# Shaping a nanobody against an Oliverunavirus protein

Our target is a putative signal peptide protein from Oliverunavirus, or possibly one domain of it: MKFIIALIIGVLYAGNVTAQNQYVSTDNYGGLVHQYIEAAEILEEFQTLVVFDKACVSACTIYLSTEYTFPKCMKKGTIFGFHKPRFTKDTKVKDQNYLDLMIRAMWNSYPQPIKDYLTIHGWPEGNKYTIMLDKDMEGVLPYC

Our starting binder is this nanobody: EVQLVESGGGLVQAGGSLRLSCVASGITLRFHAIAWYRQPPGNERDWVATIFMRAKNYADSVKGRFTVSRDNAKNTLYLQMNSLEPEDTATYYCWDYDNQIWGQGTLVTVSS

The two are predicted to dock like this:
């Protein structure tokens, strides 16, 4: 069993000590999709509270998937950046069937308010983003 | 070291069924986008099916006949092939998009 993302916090009150674990995602600008999926699966297994702080962009938005039930909240002022999955420069086989599946899977995973926003404002390819401010995310996430 | 090992190929009559397996080591398959490809004799590799999380996609030529699935406990990808046709004759390969590696392949021959 891996414990690398679990934080046990003892609450020293009334003999009902509750172990809490949280993960703070600060200035997270994404990376490799499979690494974020692995992280999300670990967060799901442990029901880790995910705190979004400052920025959650690109592959970080996998943590917003409706397929995951781990608790989530955002700090005031956090921005969320969305763009379609894309091939990296290191991709040897640029299989459009894979990219199309990834695009469909990510779209279907987003909460409806995010889908509504991206429909109006665009869901760009490449290195551009559609930005949702914390105020735009109030229908999706509570504040911490 | 990441390895993908296919098995389950063989000779089957047209209209028959086979189930192919792809056992992975060095990765946890459920985190990866994994595909089946096939290479008919004397031809290029053709995409067959991809699984990513719960999402699946199929080539038009196999829709309704083939089903891709994954057993996370066994770290194994499956391709259930039903209503086989002679045109399905090929060497079938696993492909991991994230590590960009192939398995060694398993030969399927469908006789008429």
């Amino acid at each position: 069993m891996k414990f690398i993302i679990a934080l046990i916090i003892g609450v020293l009150y009334a003999g009902n000590v509750t172990a809490q674990n949280q993960y703070v995602s600060t200035d997270n600008y994404g990376g490799l999709v499979h690494q974020y999926i692995e992280a999300a699966e670990i967060l799901e297994e442990f029901q880790t509270l995910v705190v979004f702080d400052k920025a959650c962009v690109s592959a970080c938005t996998i943590y917003l998937s409706t397929e995951y039930t781990f608790p989530k909240c955002m700090k005031k002022g956090t921005i969320f950046g969305f763009h379609k999955p894309r091939f990296t420069k290191d991709t040897k086989v640029k299989d459009q069937n894979y990219l199309d599946l990834m695009i469909r899977a990510m779209w279907n995973s987003y909460p409806q308010p995010i889908k509504d926003y991206l429909t109006i404002h665009g869901w760009p390819e490449g290195n551009k983003y559609t930005i949702m401010l914390d105020k735009d995310m109030e229908g999706v996430l509570p504040y911490c | 070291e990441v390895q993908l090992v296919e098995s389950g190929g063989g000779l089957v009559q047209a209209g028959g069924s086979l189930r192919l397996s792809c056992v992975a080591s060095g990765i946890t398959l459920r985190f990866h986008a994994i595909a089946w490809y096939r290479q008919p004799p004397g031809n290029e590799r053709d995409w067959v099916a991809t699984i990513f999380m719960r999402a699946k996609n199929y080539a038009d030529s196999v829709k309704g006949r083939f089903t891709v699935s994954r057993d996370n406990a066994k770290n194994t990808l499956y391709l259930q092939m039903n209503s086989l046709e002679p045109e399905d004759t090929a060497t079938y390969y696993c492909w991991d998009y994230d590590n960009q590696i192939w398995g060694q392949g398993t030969l399927v021959t469908v006789s008429s």

The site we are looking at is mostly helical. On the target, Ile37, Tyr98, Leu101, Met102 and Met106 offer hydrophobic surface. Glu41, Glu44, Glu45 and the loop residue Glu67 bring negative charge, and Arg104 brings positive charge.

The structures and effects on binding we discuss are all computed, so take them as presumably reasonable guesses rather than measurements. We number each chain sequentially, without an antibody numbering scheme. Each step modifies the best design so far, beginning with a nanobody that cannot be placed on the target with confidence.

## 1. A33I and W95V

If we introduce A33I and W95V, what we see is looser predicted binding. CDR1 gains a branched side chain while CDR3 loses a large aromatic ring. Neither design has a reliable pose, and we cannot separate the two effects. We keep the starting sequence.

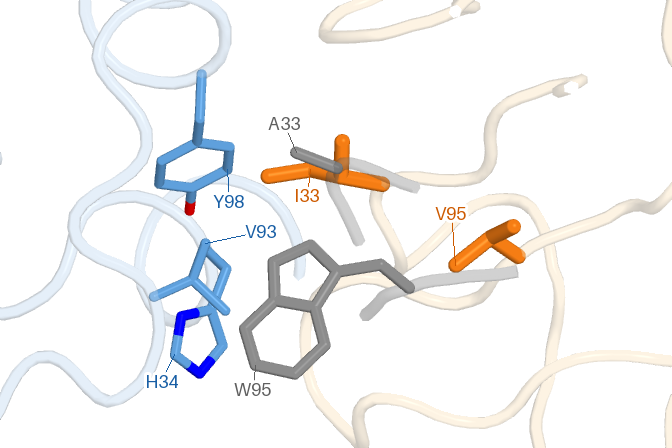
A33I and W95V, with old side chains in gray, new ones in orange, and target His34, Val93 and Tyr98 in blue. In every panel, a dashed line is a polar contact in that particular model; only those that persist from model to model count as bonds in the text.

## 2. Y97R

The prediction for Y97R is essentially unaltered binding. This CDR3 substitution trades an aromatic ring for a long, positively charged side chain. The nanobody's placement stays uncertain, and we keep the tyrosine.

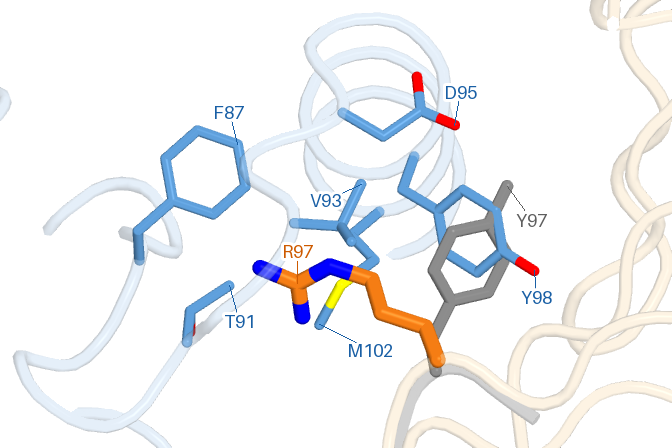
Y97R, shown with target residues including Val93, Asp95 and Tyr98.

## 3. F31W

Against the target, the F31W variant is predicted to perform worse than the best design so far. Tryptophan keeps this CDR1 position aromatic, so a ring alone does not seem to be enough. We have no dependable contacts to tell us more, and phenylalanine stays.

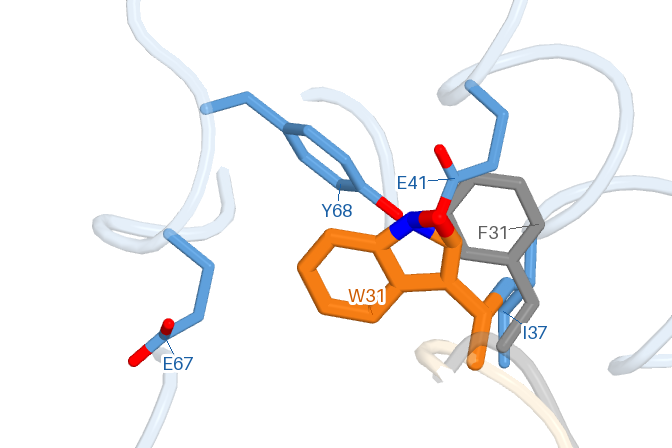
F31W, with the old binder laid onto the new pose beside target Ile37, Glu41, Glu67 and Tyr68.

## 4. F31L and N57I

For the variant with F31L and N57I, the modelled interface binds worse. Leucine removes the CDR1 ring, and isoleucine replaces a polar amide in CDR2. With the pose still unresolved, either could be responsible, and we take neither forward.

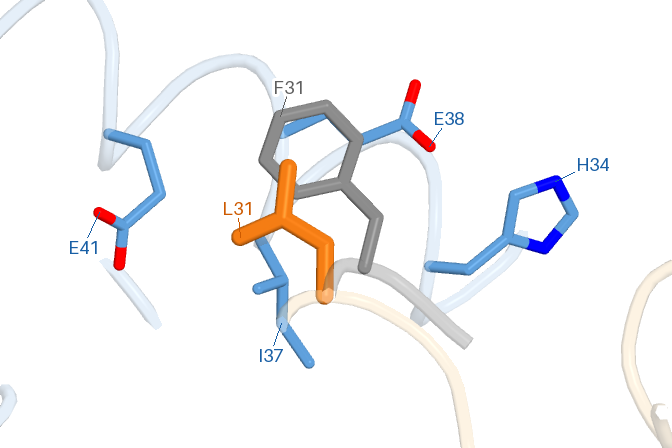
F31L, shown with target His34, Ile37, Glu38 and Glu41.

## 5. A55T and K56P

Now imagine the target meeting the A55T and K56P variant, which is expected to associate about as readily as the best design so far. In CDR2, threonine adds a hydroxyl, while proline removes a charge and restricts the backbone. No clear binding mode emerges, so we set the pair aside.

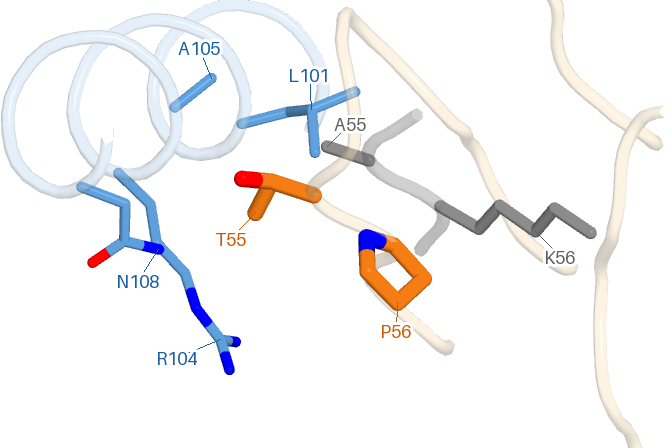
A55T and K56P, shown with target Leu101, Arg104, Ala105 and Asn108.

## 6. M53Y and Y97M

If we introduce M53Y and Y97M, predicted binding holds roughly steady. In effect, CDR2 and CDR3 exchange a flexible methionine and an aromatic tyrosine. Without a trustworthy pose, we cannot tell whether both are neutral or whether they cancel. The starting design stays.

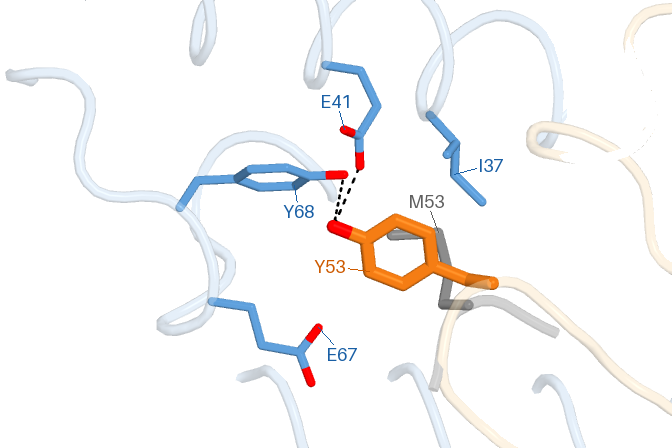
M53Y, shown with target Ile37, Glu41, Glu67 and Tyr68.

## 7. D98H

For D98H, the calculation returns much the same binding. Replacing this CDR3 carboxylate with an imidazole ring has no evident cost, although the docking is too uncertain to say why. We retain aspartate.

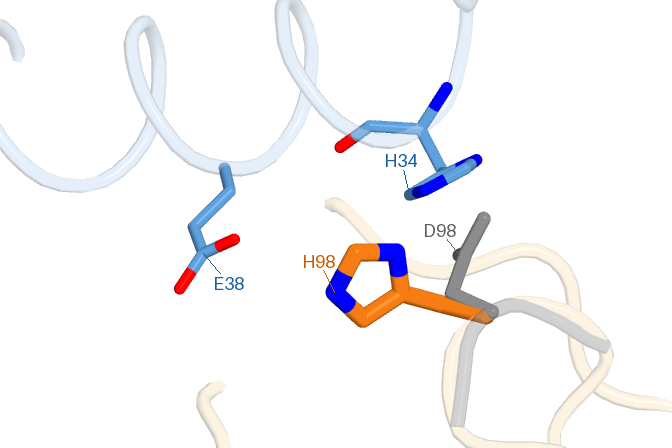
D98H, with the old binder overlaid on the new pose beside target His34 and Glu38.

## 8. R30L

The R30L variant is predicted to perform worse against the target than the best design so far. CDR1 loses a positive charge, which could plausibly matter at a site rich in glutamates. That is an inference from chemistry, since neither pose is reliable. Arginine stays.

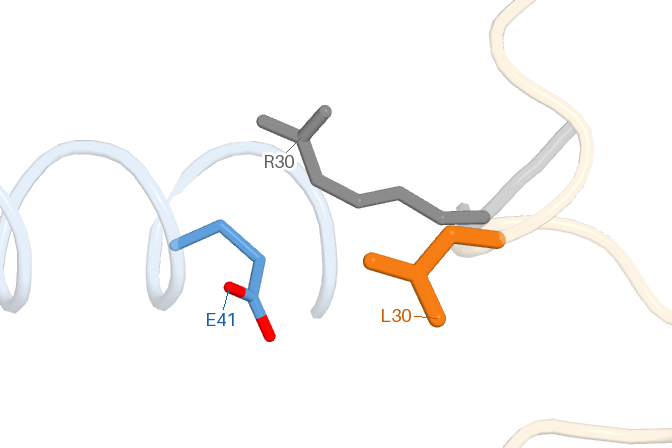
R30L, shown with target Glu41.

## 9. I51K and Y97V

With I51K and Y97V, the computed interface binds about as well as before. We do now have contacts to describe: binder Lys51, in CDR2, grazes target Leu101, and binder Val97, in CDR3, rests against target Tyr98. Contacts can evidently appear without an overall gain, and we leave both substitutions behind.

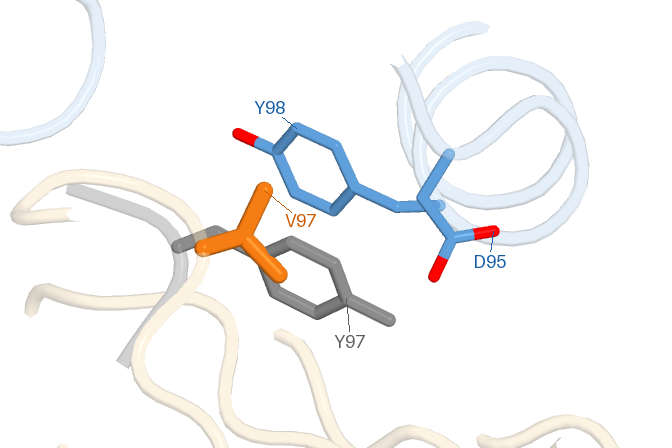
Y97V, shown with target Asp95 and Tyr98.

## 10. D98Q

Consider next the D98Q variant, which is expected to associate less readily than the best design so far. Glutamine removes the negative charge from this CDR3 position, but so does histidine, which is tolerated in step 7. Charge loss alone is therefore a poor explanation, and we have no credible pose to supply another. We keep aspartate.

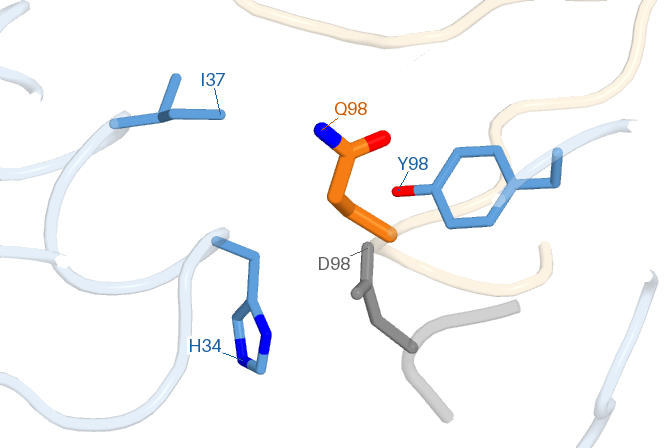
D98Q, shown with target His34, Ile37 and Tyr98.

## 11. Y97N

If we introduce Y97N, what we see is tighter predicted binding. Where the starting design has no settled placement, this one puts Asn97 of CDR3 against target Tyr98.

Perhaps a compact polar residue fits more comfortably beside that ring. Size is unlikely to be the whole story, because valine reaches the same tyrosine without a gain, albeit alongside I51K. We carry Y97N forward.

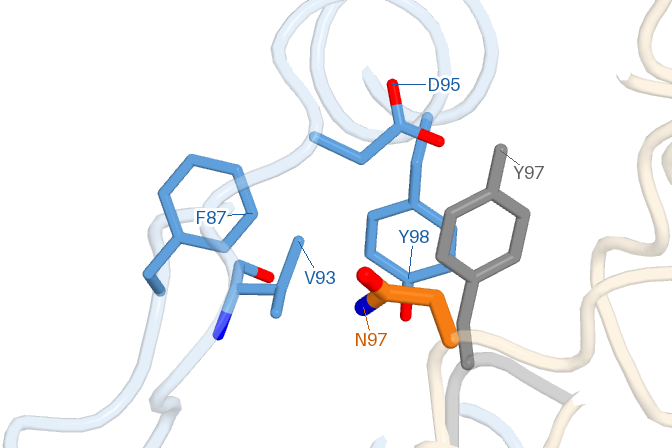
Y97N, shown with target Phe87, Val93, Asp95 and Tyr98.

## 12. N57D

The prediction for N57D is improved binding to the target. In CDR2, Asn57 only brushes target Leu101 and Arg104. Aspartate packs against that leucine and forms a salt bridge with the arginine. Elsewhere, binder Arg30 comes into contact with target Glu41.

Asparagine and aspartate have nearly the same shape, so the matching charge is the likely reason for the gain. We now carry both N57D and Y97N.

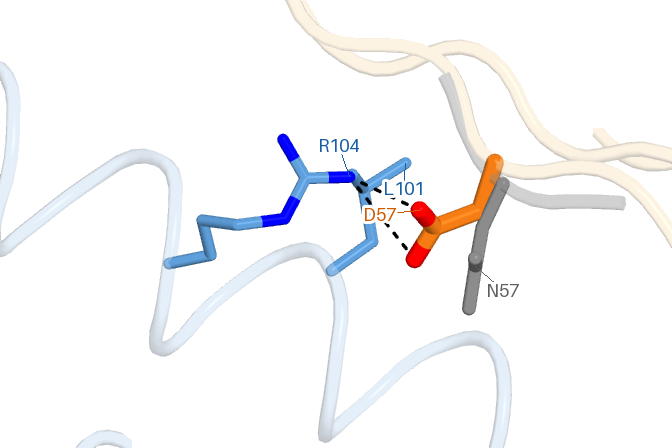
N57D, shown with target Leu101 and Arg104.

## 13. F31D and D98N

Against the target, the F31D and D98N variant is predicted to perform far worse than the best design so far. Beforehand, Phe31 in CDR1 lies along target His34, Ile37, Glu38 and Glu41. Asp98 in CDR3 touches target His34 and Tyr98, hydrogen bonding to the latter. Afterward, the nanobody can no longer be placed reliably.

Aspartate at binder position 31 would give up ring packing and put a negative charge near glutamates, while D98N may disturb the hydrogen bond. Both positions have been sensitive before, so we cannot blame just one. We discard the pair.

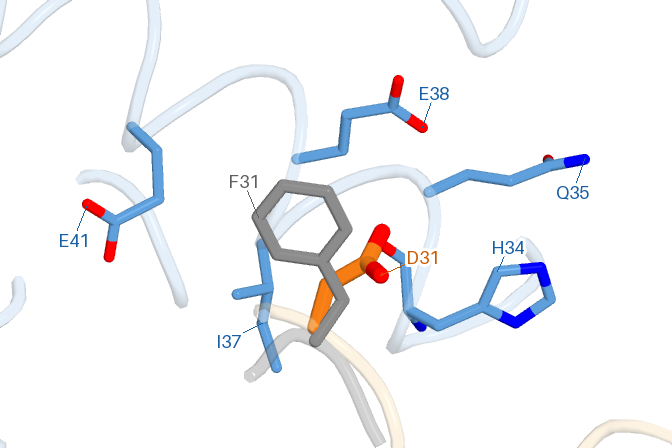
F31D, shown with target His34, Gln35, Ile37, Glu38 and Glu41.

## 14. A33L and N97G

For the variant with A33L and N97G, the modelled interface binds better. In CDR1, Ala33 reaches only target Tyr98, whereas leucine extends to Leu101 and Met102 as well. In CDR3, glycine retains just a trace of the asparagine's contact with target Tyr98.

The pose also shifts. Framework Trp47 moves from target Asn97 to Leu101 and Arg104, and binder Met53 meets target Ile62. Binder His32 leaves target His34, and binder Tyr37 loses its hydrogen bond to target Asp95.

One reading is that leucine covers more hydrophobic surface while glycine allows room for the move, though neither is tested alone. Isoleucine at position 33 belongs to a losing pair in step 1, but there the shape differs and binder Trp95 is lost too. We adopt both substitutions, alongside N57D.

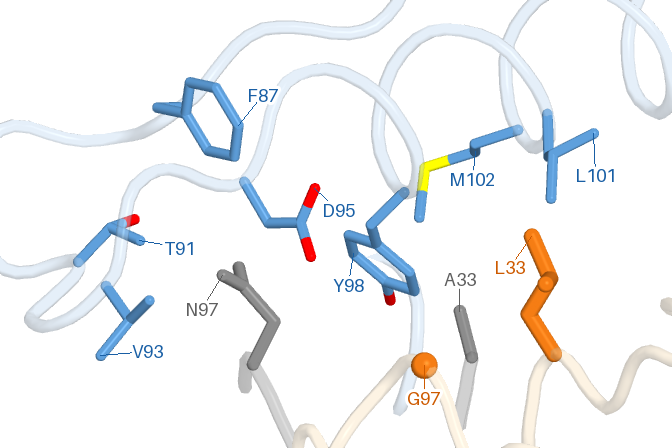
A33L and N97G, shown with target residues including Asp95, Tyr98, Leu101 and Met102.

## 15. R30Y and A55L

Now take the R30Y and A55L variant, which is expected to associate far less readily than the best design so far. In CDR1, tyrosine still leans on target Glu41 but cannot reproduce the arginine's salt bridge. In CDR2, position 55 exchanges contact with target Glu67 for Ala105.

The changes spread. Binder Phe52 leaves target Ala105 and gains His34, while binder Arg54 and Asp57 gain packing against target Glu41 and Arg104, respectively. Binder Phe31 loses target Glu41, and binder Met53 loses target Ile62.

The missing salt bridge is a reasonable suspect, since R30L also fares worse, but this pair does not isolate it. We keep neither substitution.

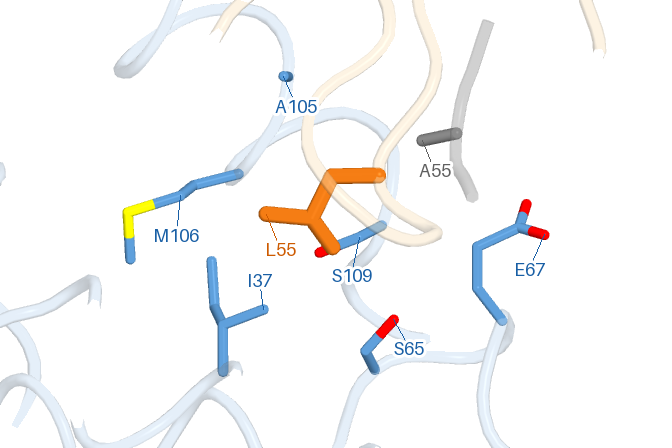
A55L, shown with target residues including Ile37, Glu67, Ala105 and Met106.

## 16. M53G and A55L

If we introduce M53G and A55L, we see tighter predicted binding. Both sit in CDR2. Binder Met53 packs against target Ile37, Ile62 and Met106, whereas glycine only skims target Ile37, Glu41 and Tyr68. Meanwhile, binder position 55 leaves target Glu67, and its new leucine settles among Ile37, Tyr68, Ala105, Met106 and Ser109.

Notice that leucine takes over some of methionine's partners. Glycine may be clearing space that is unavailable in step 15, although this variant also retains binder Arg30. That arginine now adds a salt bridge to target Glu45 and a hydrogen bond to the backbone of Glu41. Binder Tyr37 gains a hydrogen bond to target Asn97. In exchange, binder Phe52 loses target Ala105, and binder Arg54 loses its salt bridge to target Glu41. We keep the pair.

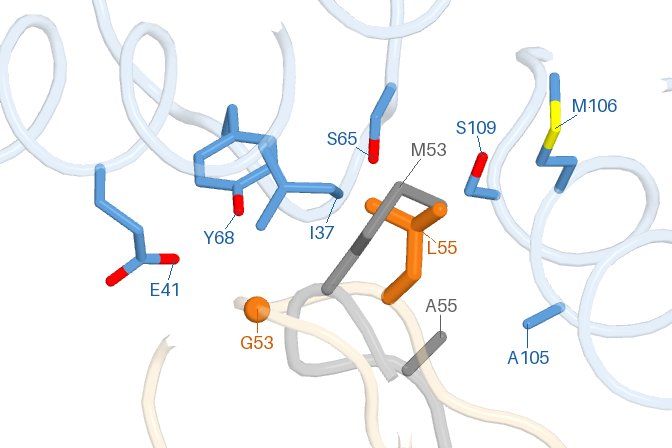
M53G and A55L, shown with target residues including Ile37, Tyr68, Ala105, Met106 and Ser109.

## The resulting design

The design from step 16 is our best overall. Relative to the start, it carries A33L, M53G, A55L, N57D and Y97G, and it is predicted to bind far better, with a confidently modelled interface.

Here is its sequence: EVQLVESGGGLVQAGGSLRLSCVASGITLRFHLIAWYRQPPGNERDWVATIFGRLKDYADSVKGRFTVSRDNAKNTLYLQMNSLEPEDTATYYCWDGDNQIWGQGTLVTVSS

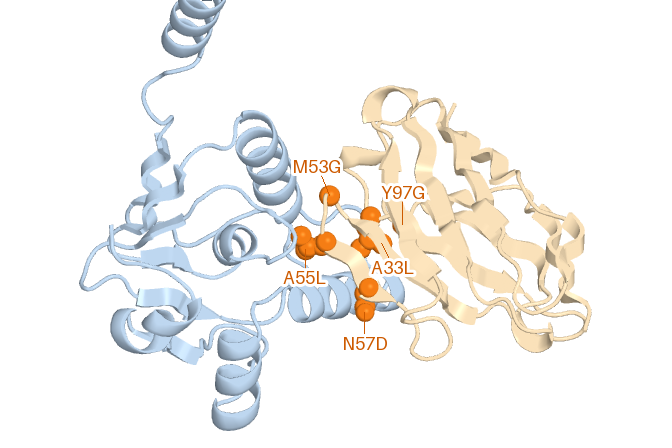
The whole final complex, with the target in pale blue, the binder in pale orange, and side chains that differ from the start as orange spheres.

## What this target wants from a binder

The predictions favor hydrophobic side chains against the target's helices. Binder Leu33 and Trp95 cover target Tyr98 and Leu101, with framework Trp47 also on that leucine. Binder Phe52 and Leu55 cover the surface around target Ile37. Each leucine arrives together with a glycine, Leu33 with Gly97 and Leu55 with Gly53, so the evidence supports them as pairs.

They also favor complementary charges. The clearest case is binder Asp57 opposite target Arg104. The target's glutamates meet positive binder residues: Arg30 at Glu41 and Glu45, Arg54 at Glu44, Lys56 at Glu67, and framework Arg70 at Glu41. In CDR3, Asp98 hydrogen bonds to target His34 and Tyr98, and Gln100 to target Asp95. Several of these contacts are seen in the model without being tested individually.

Finally, the predictions argue against replacing binder Arg30 with an uncharged residue, or binder Asp98 with glutamine. They also favor leaving binder Phe31 in place against target Glu38 and Glu41, because every variant that alters it fares worse, most severely the one that includes an aspartate there.